# Nanobody mutations at a helix-and-loop site on PqqD

A binder at this site on coenzyme PQQ synthesis protein D (PqqD), from Bacillota, faced two kinds of chemistry. Helices presented phenylalanine and alanine side chains among polar neighbors, while adjoining loops offered asparagines, a histidine and exposed backbone. The problem was to cover nonpolar surface without leaving buried polar groups short of hydrogen-bond partners. All structures and outcomes described here were computed, and none was measured.

Target sequence: MKYAIQPGVLLETVCDEHLLIATGEARGKVPYVKNLNETGAWFWQLFEKQLDLAQIEQQAIQTFHISAEQAHNALTAFFGKLQNDGYLIVPKE

Starting nanobody (VHH, 115 residues): QVQLQESGGGLVQAGGSLRLSCAASGSISDYIFMTWYRQAPGKQREWVATMFSDGSTNYASSVEGRFTLSRDNAKNTVYLQMNSLKPEDTAVYYCNLDDFTDGYWGQGTQVTVSS

Predicted complex (target, then binder):
Amino acid sequence: MKYAIQPGVLLETVCDEHLLIATGEARGKVPYVKNLNETGAWFWQLFEKQLDLAQIEQQAIQTFHISAEQAHNALTAFFGKLQNDGYLIVPKE
Amino acid sequence: QVQLQESGGGLVQAGGSLRLSCAASGSISDYIFMTWYRQAPGKQREWVATMFSDGSTNYASSVEGRFTLSRDNAKNTVYLQMNSLKPEDTAVYYCNLDDFTDGYWGQGTQVTVSS
């Protein structure tokens, strides 16, 4: 699955809170500010750096002491949830 | 917001057993990671074991075969059964719940294993 960030969505950190915030084009497509914890923010930032899914999964395996299957399942659930909420999109070709 | 309370620690002789509990003030079924860490004085925090939302588990090599994770979703509690305890298991044990948007830590429970 290939995701892209919804244009206008930014990650902001305020007082140890990590927030996905809609700006510009994203306003009206993302109805709420969404909180991420340290773990979620870390994965979002890896995605911003354009690491591919395999690279992100490898980082998750090393960081959280999980299997490749567990890393894939966790990341698929997390990114799918963000896509369902409008923070990520699946672009057409 | 969820509050976590660890319990079940104490003093035990080497070879003995303890069961740690991590009681949450809310549902645990929505969390992706349910993890125990430990920290001995003067050492960095060490990963011990993780349970995933599907019930699968991973253990640090130093505890595998001796420690067992379980949970009771009706009581919102995660357990760590610790058998064949060794003096090197002496530490404060912390539980952590994480779902990428929310994460909570307990205050810790002391486990002391005498030789």

Residues were numbered sequentially along each chain, without an antibody numbering scheme. Each design was built from and compared with the best one so far, called the working design, and every mutation was in the binder.

## CDR3 and the CDR2 contact with Gln70

Design 1 combined D98H, F100L and T101Q in CDR3, and it underperformed the starting nanobody in silico. Originally, the binder's Asp98 hydrogen-bonded to target Asn37 and Thr39, while Phe100 lay against target Thr39, Gly40, Phe43, Ala74 and Phe78. Both Phe100 and Thr101 also formed main-chain hydrogen bonds with target Asn37. The mutant could not be placed reliably, and no single mutation could be held responsible.

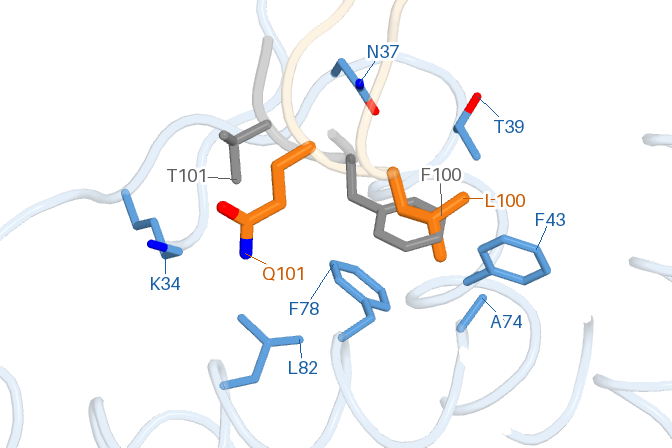
F100L and T101Q near target Asn37, Thr39, Phe43 and Phe78, with old side chains gray, new ones orange and target residues blue. These views use one predicted model apiece and draw its polar contacts as dashes; only those that persist from model to model count as bonds in the text.

With D99Y, in design 2, predicted affinity fell. The binder's Asp99 had only grazed target Asn37, yet a tyrosine in this CDR3 position left the binding mode uncertain. The contacts did not explain the loss.

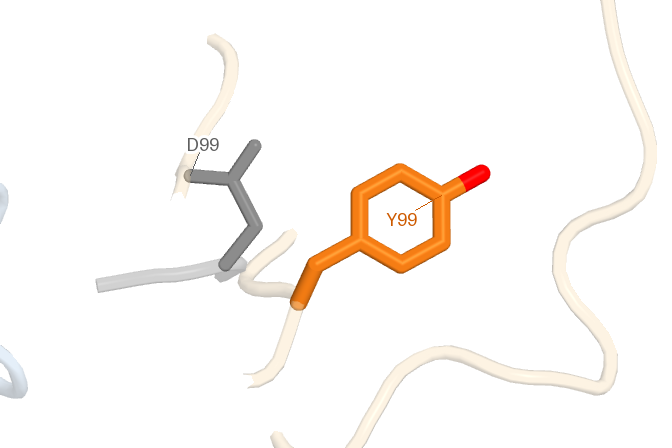
D99Y, with no target residue close enough to be drawn.

Design 3 introduced N58L in CDR2 and was disfavored by the calculation. The binder's Asn58 had hydrogen-bonded to target Gln70 and to the backbone of target His65. Leucine is similar in size but has no polar side-chain atoms, which plausibly explained why no dependable complex emerged.

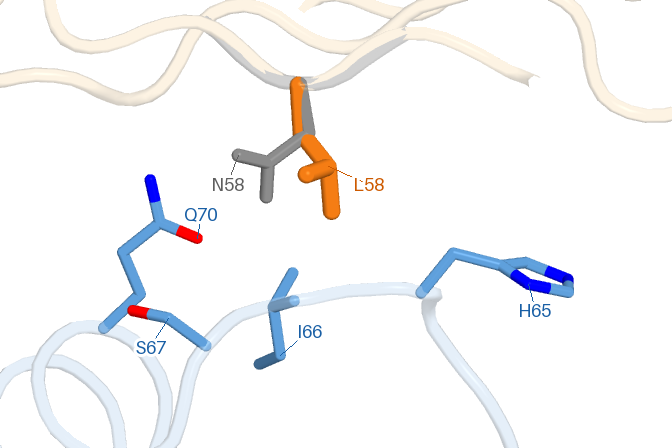
N58L laid onto the earlier design's pose, beside target His65, Ile66, Ser67 and Gln70.

D98Y, the sole mutation in design 4, was predicted to make the nanobody bind more weakly. It replaced the compact CDR3 carboxylate that engaged target Asn37 and Thr39 with a bulky ring, and the resulting pose was unreliable. A tyrosine hydroxyl sits much farther from the backbone and probably could not serve the same partners.

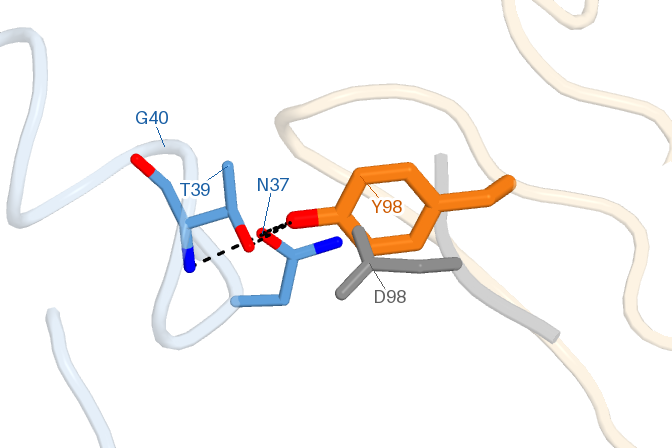
D98Y near target Asn37, Thr39 and Gly40.

Design 5 carried N58K, and the modelled interface deteriorated, with no trustworthy placement of the binder. Lysine can donate hydrogen bonds, but it is long, flexible and charged. Taken with the leucine result, this suggested that the contact with target His65 and Gln70 depended on the reach and geometry of the asparagine amide as well as its polarity.

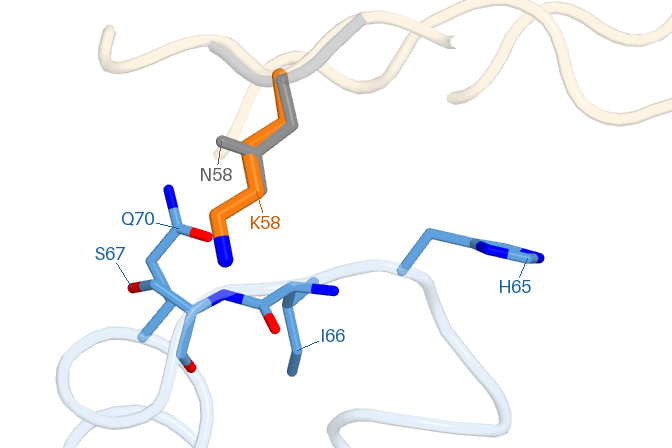
N58K laid onto the earlier design's pose, beside target His65, Ile66, Ser67 and Gln70.

## The Asn35–Asn37 loop and the neighboring helices

In design 6, G103L raised predicted affinity. The binder's Gly103, in CDR3, had made only marginal contact with target Asn37, whereas leucine rested against it. Elsewhere, Asp54 in CDR2 gained a hydrogen bond to target Asn73. The added surface may have helped, as may the lower backbone flexibility that comes with replacing glycine. This became the working design.

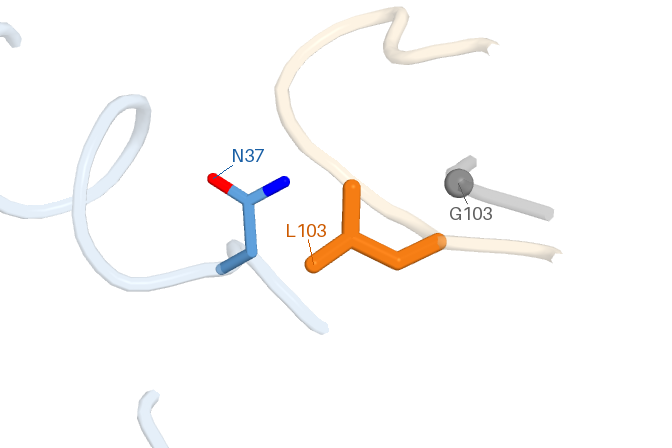
G103L beside target Asn37, with the old binder laid onto the new pose.

Design 7 brought together F33D, N58L and F100Y and underperformed by a wide margin in silico. The binder's Phe33, in CDR1, had been in light contact with target Ala74, Asn58 had bonded to target Gln70, and Phe100 had covered target Thr39, Phe43 and Phe78. No credible pose was obtained. N58L had already been unfavorable alone, but the share of each mutation remained unknown.

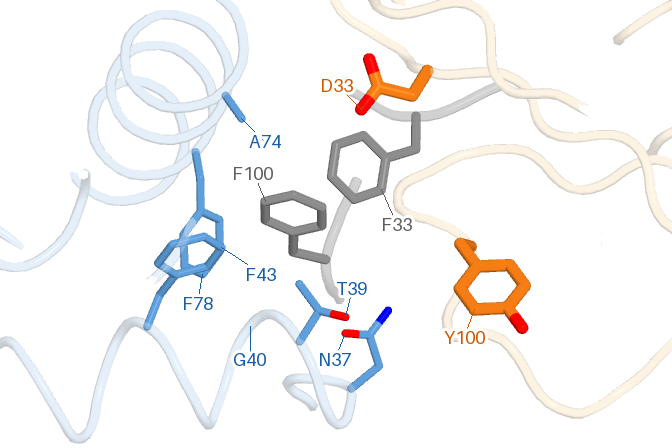
F100Y and F33D laid onto the earlier design's pose, near target Thr39, Phe43, Ala74 and Phe78.

S56L, in design 8, was strongly disfavored by the calculation. Ser56 in the binder's CDR2 had hydrogen-bonded to target Gln70, and the leucine variant had no well-defined binding mode. In this sequence context, the arrangement of CDR2 may have relied on the small hydroxyl side chain.

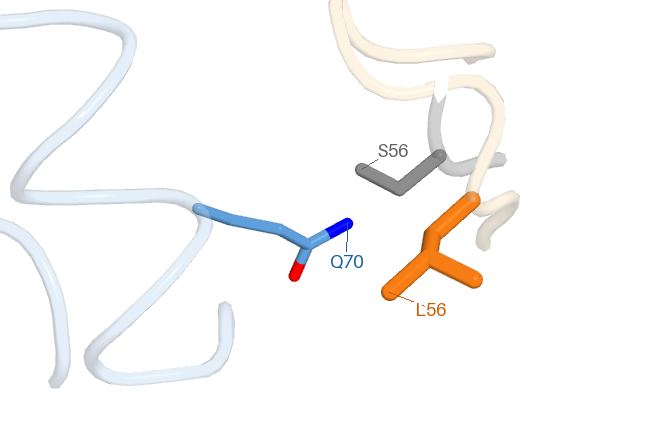
S56L beside target Gln70.

For design 9 the mutation was F100S, and predicted affinity fell sharply. Serine could in principle retain the main-chain bond to target Asn37, but it could not replace the ring that spanned target Thr39, Phe43 and Phe78. The model no longer positioned the binder with certainty, consistent with Phe100 acting as a hydrophobic anchor.

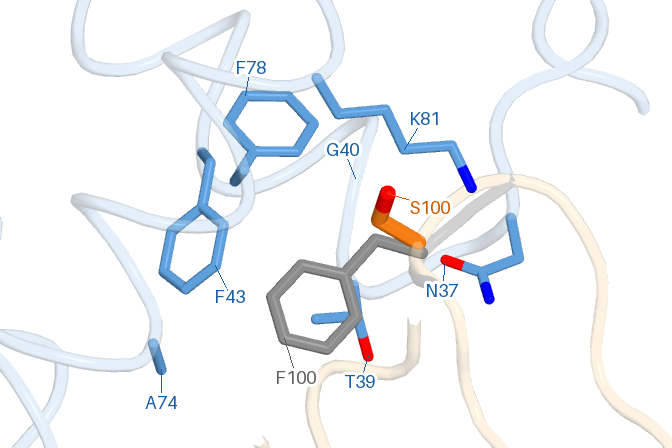
F100S among target Asn37, Thr39, Phe43, Ala74 and Phe78.

Design 10, with D99E, F100Y and D102S in CDR3, was predicted to bind more weakly. The binder's Asp99 had only brushed target Phe78 and Lys81, and Asp102 had been similarly peripheral to target Asn35 and Asn37. Tyrosine added a hydroxyl to the ring that occupied a largely nonpolar patch, a possible liability. However, the pose was unresolved and that mutation was never tested alone.

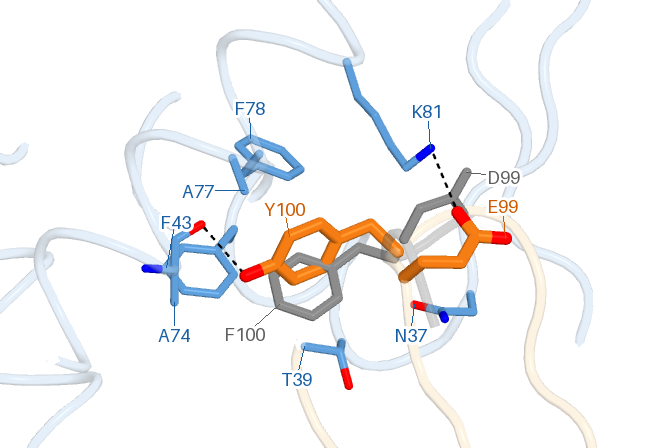
F100Y and D99E near target Thr39, Phe43, Phe78 and Lys81.

Design 11 made the substitution T101S, and the modelled interface improved. Like threonine, the binder's Ser101 formed a main-chain hydrogen bond with target Asn37. In addition, its backbone bonded to target Asn35, and its hydroxyl bonded to the backbone of that residue. Removing the methyl branch probably let CDR3 fit this loop more closely. The working design now carried G103L and T101S.

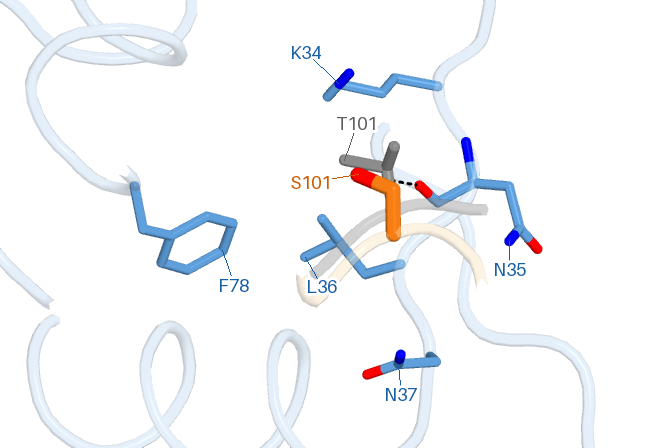
T101S beside target Lys34, Asn35, Leu36, Asn37 and Phe78.

## CDR1 and CDR2 along the Gln70–Phe78 helix

Design 12 combined I32Y, S56N and L103D and was predicted to bind much more weakly. Ile32 in the binder's CDR1 had lain against target Ala74 and Phe78, but tyrosine found no stable partner. Asn56 lost the serine's bond to target Gln70 and merely skimmed target Asn73, while position 103 stayed at the fringe of target Asn37.

The binder's Phe33 also left target Phe64, and Asp54 lost its bond to target Asn73. New contacts from Asp98 to target Thr39 and from Phe100 to target Ala77 apparently did not compensate.

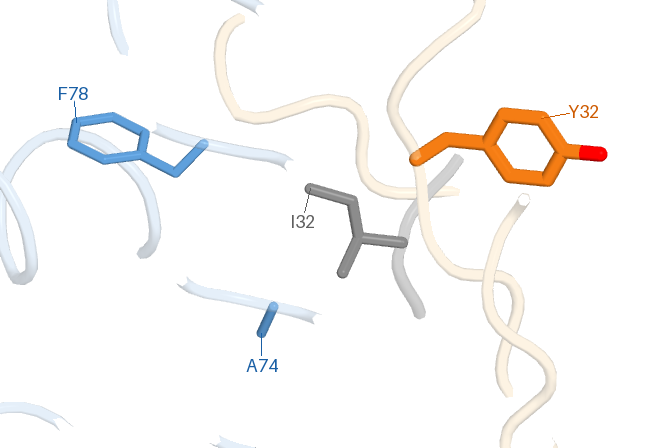
I32Y near target Ala74 and Phe78.

F52V, T57S and D102I, in design 13, left predicted affinity essentially unchanged. In CDR2, the smaller Val52 kept the phenylalanine's contact with target Gln70 but no longer reached target Ile66. Positions 57 and 102 made little contact before or after. The binder's Ser56 settled against target Gln70, and Asn58 gained a bond to the target His65 backbone, so gains may have offset losses. The working design was retained.

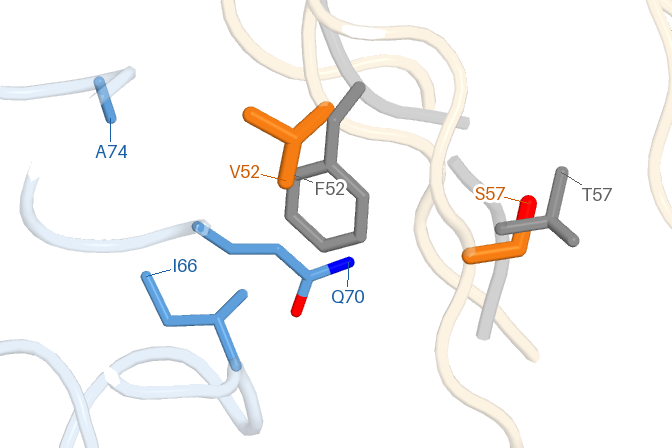
F52V and T57S near target Ile66, Gln70 and Ala74.

Design 14 contained I32G, S56L and L103D, and it outperformed the working design in silico. The pose shifted. Glycine gave up the contacts of the binder's Ile32 with target Ala74 and Phe78, while neighboring Tyr31 came to lie on target Ala77, Phe78 and Lys81. Leu56 leaned against target Glu69 and Gln70 and bonded to Gln70 through its own backbone. Asp103 remained peripheral. The binder's Phe52 left target Ile66 and Gln70, and Phe33 left target Phe64.

S56L had been strongly unfavorable alone in an earlier background, so its value appeared to depend on context. Removing the side chain at position 32 may have allowed a pose that accommodated both Tyr31 and Leu56, although no variant isolated this effect. All three mutations passed into the working design.

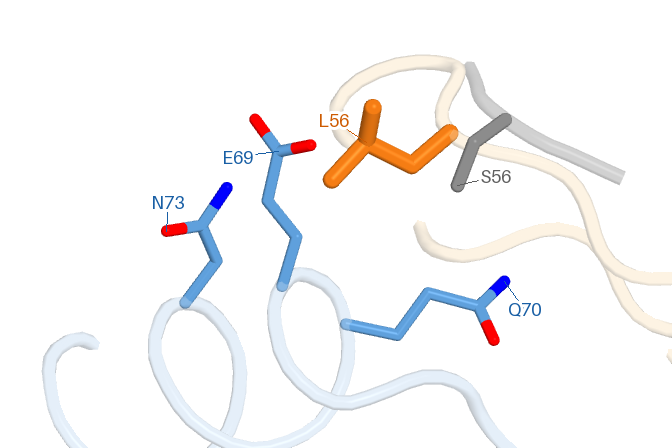
S56L beside target Glu69, Gln70 and Asn73.

With N58S, in design 15, the modelled interface deteriorated severely. The binder's Ser58 kept the bond to the target His65 backbone and even added one to target Gln70. However, binder Thr50 lost its own bond to that backbone, and Phe33 lost contact with target Gln70. The shorter side chain may have satisfied its partners at its neighbors' expense.

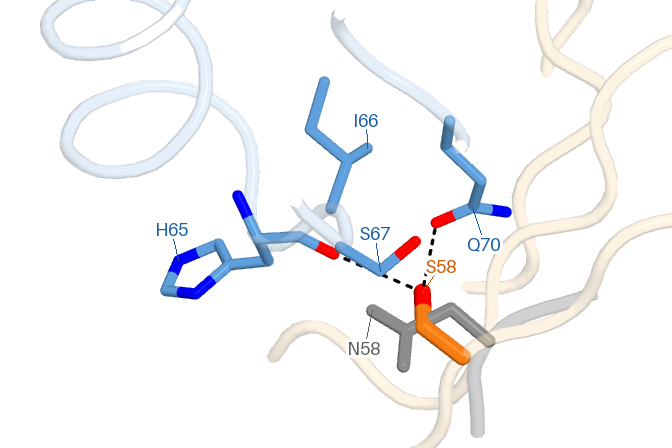
N58S beside target His65, Ile66, Ser67 and Gln70.

## The aromatic contacts and their surroundings

Design 16 carried F100W and was heavily disfavored by the calculation. The binder's Phe100 had fitted among target Thr39, Phe43, Ala74 and Phe78 while its backbone bonded to target Asn37. With tryptophan, no pose could be trusted. Since both a much smaller and a larger side chain had fared badly, the patch appeared to require a close match in size and shape.

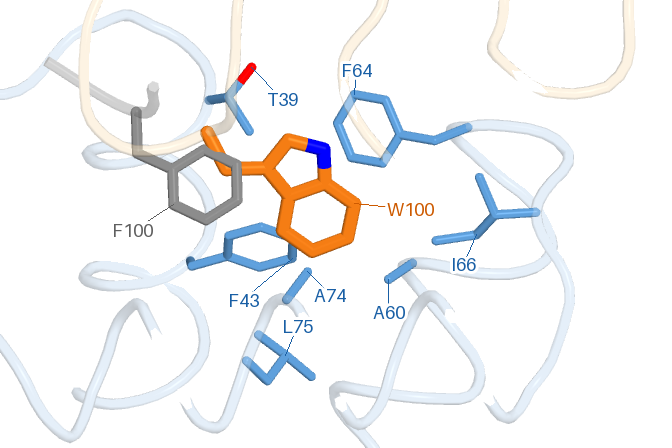
F100W near target Thr39, Phe43, Phe64, Ile66 and Ala74.

D99L, in design 17, caused a steep fall in predicted affinity and left the complex poorly defined. Again the binder's Asp99 had scarcely met target Asn37, so direct contacts offered no explanation. Because tyrosine had also been unfavorable, the aspartate may have supported the shape of CDR3 or suited a solvent-exposed position.

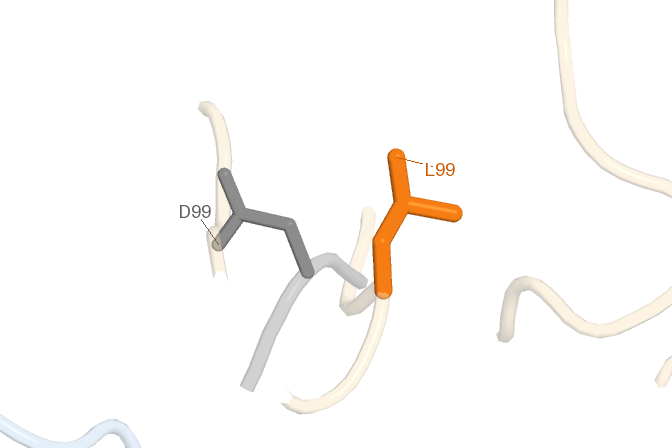
D99L, with no target residue near enough to be shown.

Design 18 introduced L56N and underperformed in silico. The binder's Asn56 hydrogen-bonded to target His65 in place of the leucine's contacts with target Glu69 and Gln70, and the pose moved. Binder Tyr31 exchanged target Ala77, Phe78 and Lys81 for Ile66 and Ala74, while the backbone of binder Asp30 bonded to target Gln70. Leu56 thus seemed to help hold the binder in register along the helix in this background.

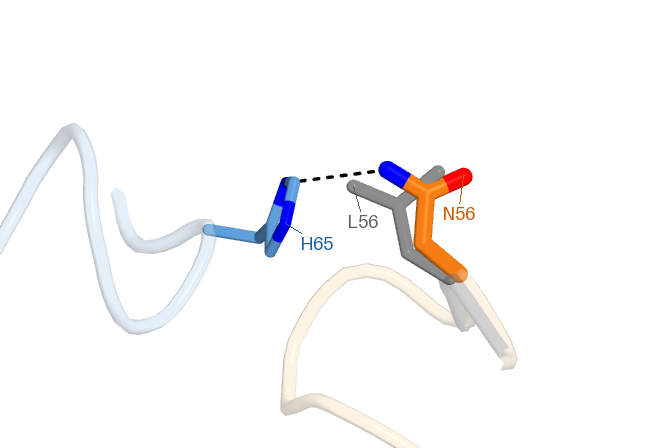
L56N beside target His65, with the old binder laid onto the new pose.

In design 19, F33N produced a nanobody predicted to bind far more weakly. Phe33 in the binder's CDR1 had by then come to bridge target Ile66, Gln70 and Ala74. A small amide was probably unable to cover this mostly nonpolar surface, and the mutant yielded no reliable placement.

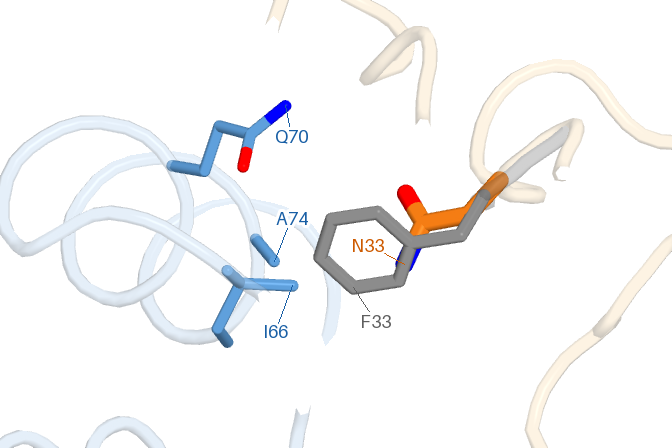
F33N laid onto the earlier design's pose, near target Ile66, Gln70 and Ala74.

## Side chains favored at the PqqD interface

Design 14 was the best overall. It differed from the starting nanobody by I32G, S56L, T101S and G103D, outperformed it by a wide margin in silico, and had a confidently modelled interface.

Final sequence: QVQLQESGGGLVQAGGSLRLSCAASGSISDYGFMTWYRQAPGKQREWVATMFSDGLTNYASSVEGRFTLSRDNAKNTVYLQMNSLKPEDTAVYYCNLDDFSDDYWGQGTQVTVSS

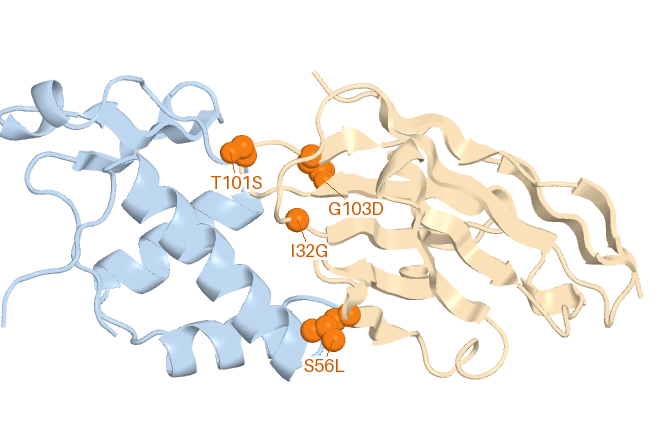
The final complex, with the target pale blue, the binder pale orange and side chains that differ from the start as orange spheres.

In CDR3, the predictions favored phenylalanine at position 100 for the patch formed by target Thr39, Phe43, Ala74 and Phe78. Short polar residues flanked it: Asp98 bonded to target Asn37 and Thr39, while Ser101 and Asp102 engaged target Asn35 and Asn37, partly through main-chain atoms. Aspartate was also preferred at position 99, despite making little contact.

In CDR1 and CDR2, the predictions favored an aromatic Phe33 over target Ile66, Gln70 and Ala74, and asparagine at position 58 against the target His65 backbone. Leu56 was favored only in the shifted pose, which arose together with Gly32 and Asp103 and placed Tyr31 on target Ala77, Phe78 and Lys81. Binder Trp47 and Thr50 at target His65, and Phe52 and Asp54 at target Asn73, completed the interface, although none was mutated alone.

The calculations argued against shrinking or enlarging Phe100, placing a bulky ring at position 98, putting large hydrophobic residues at position 99, or making position 33 small and polar. They also disfavored leucine, lysine and serine at position 58, even where the replacement made more hydrogen bonds of its own.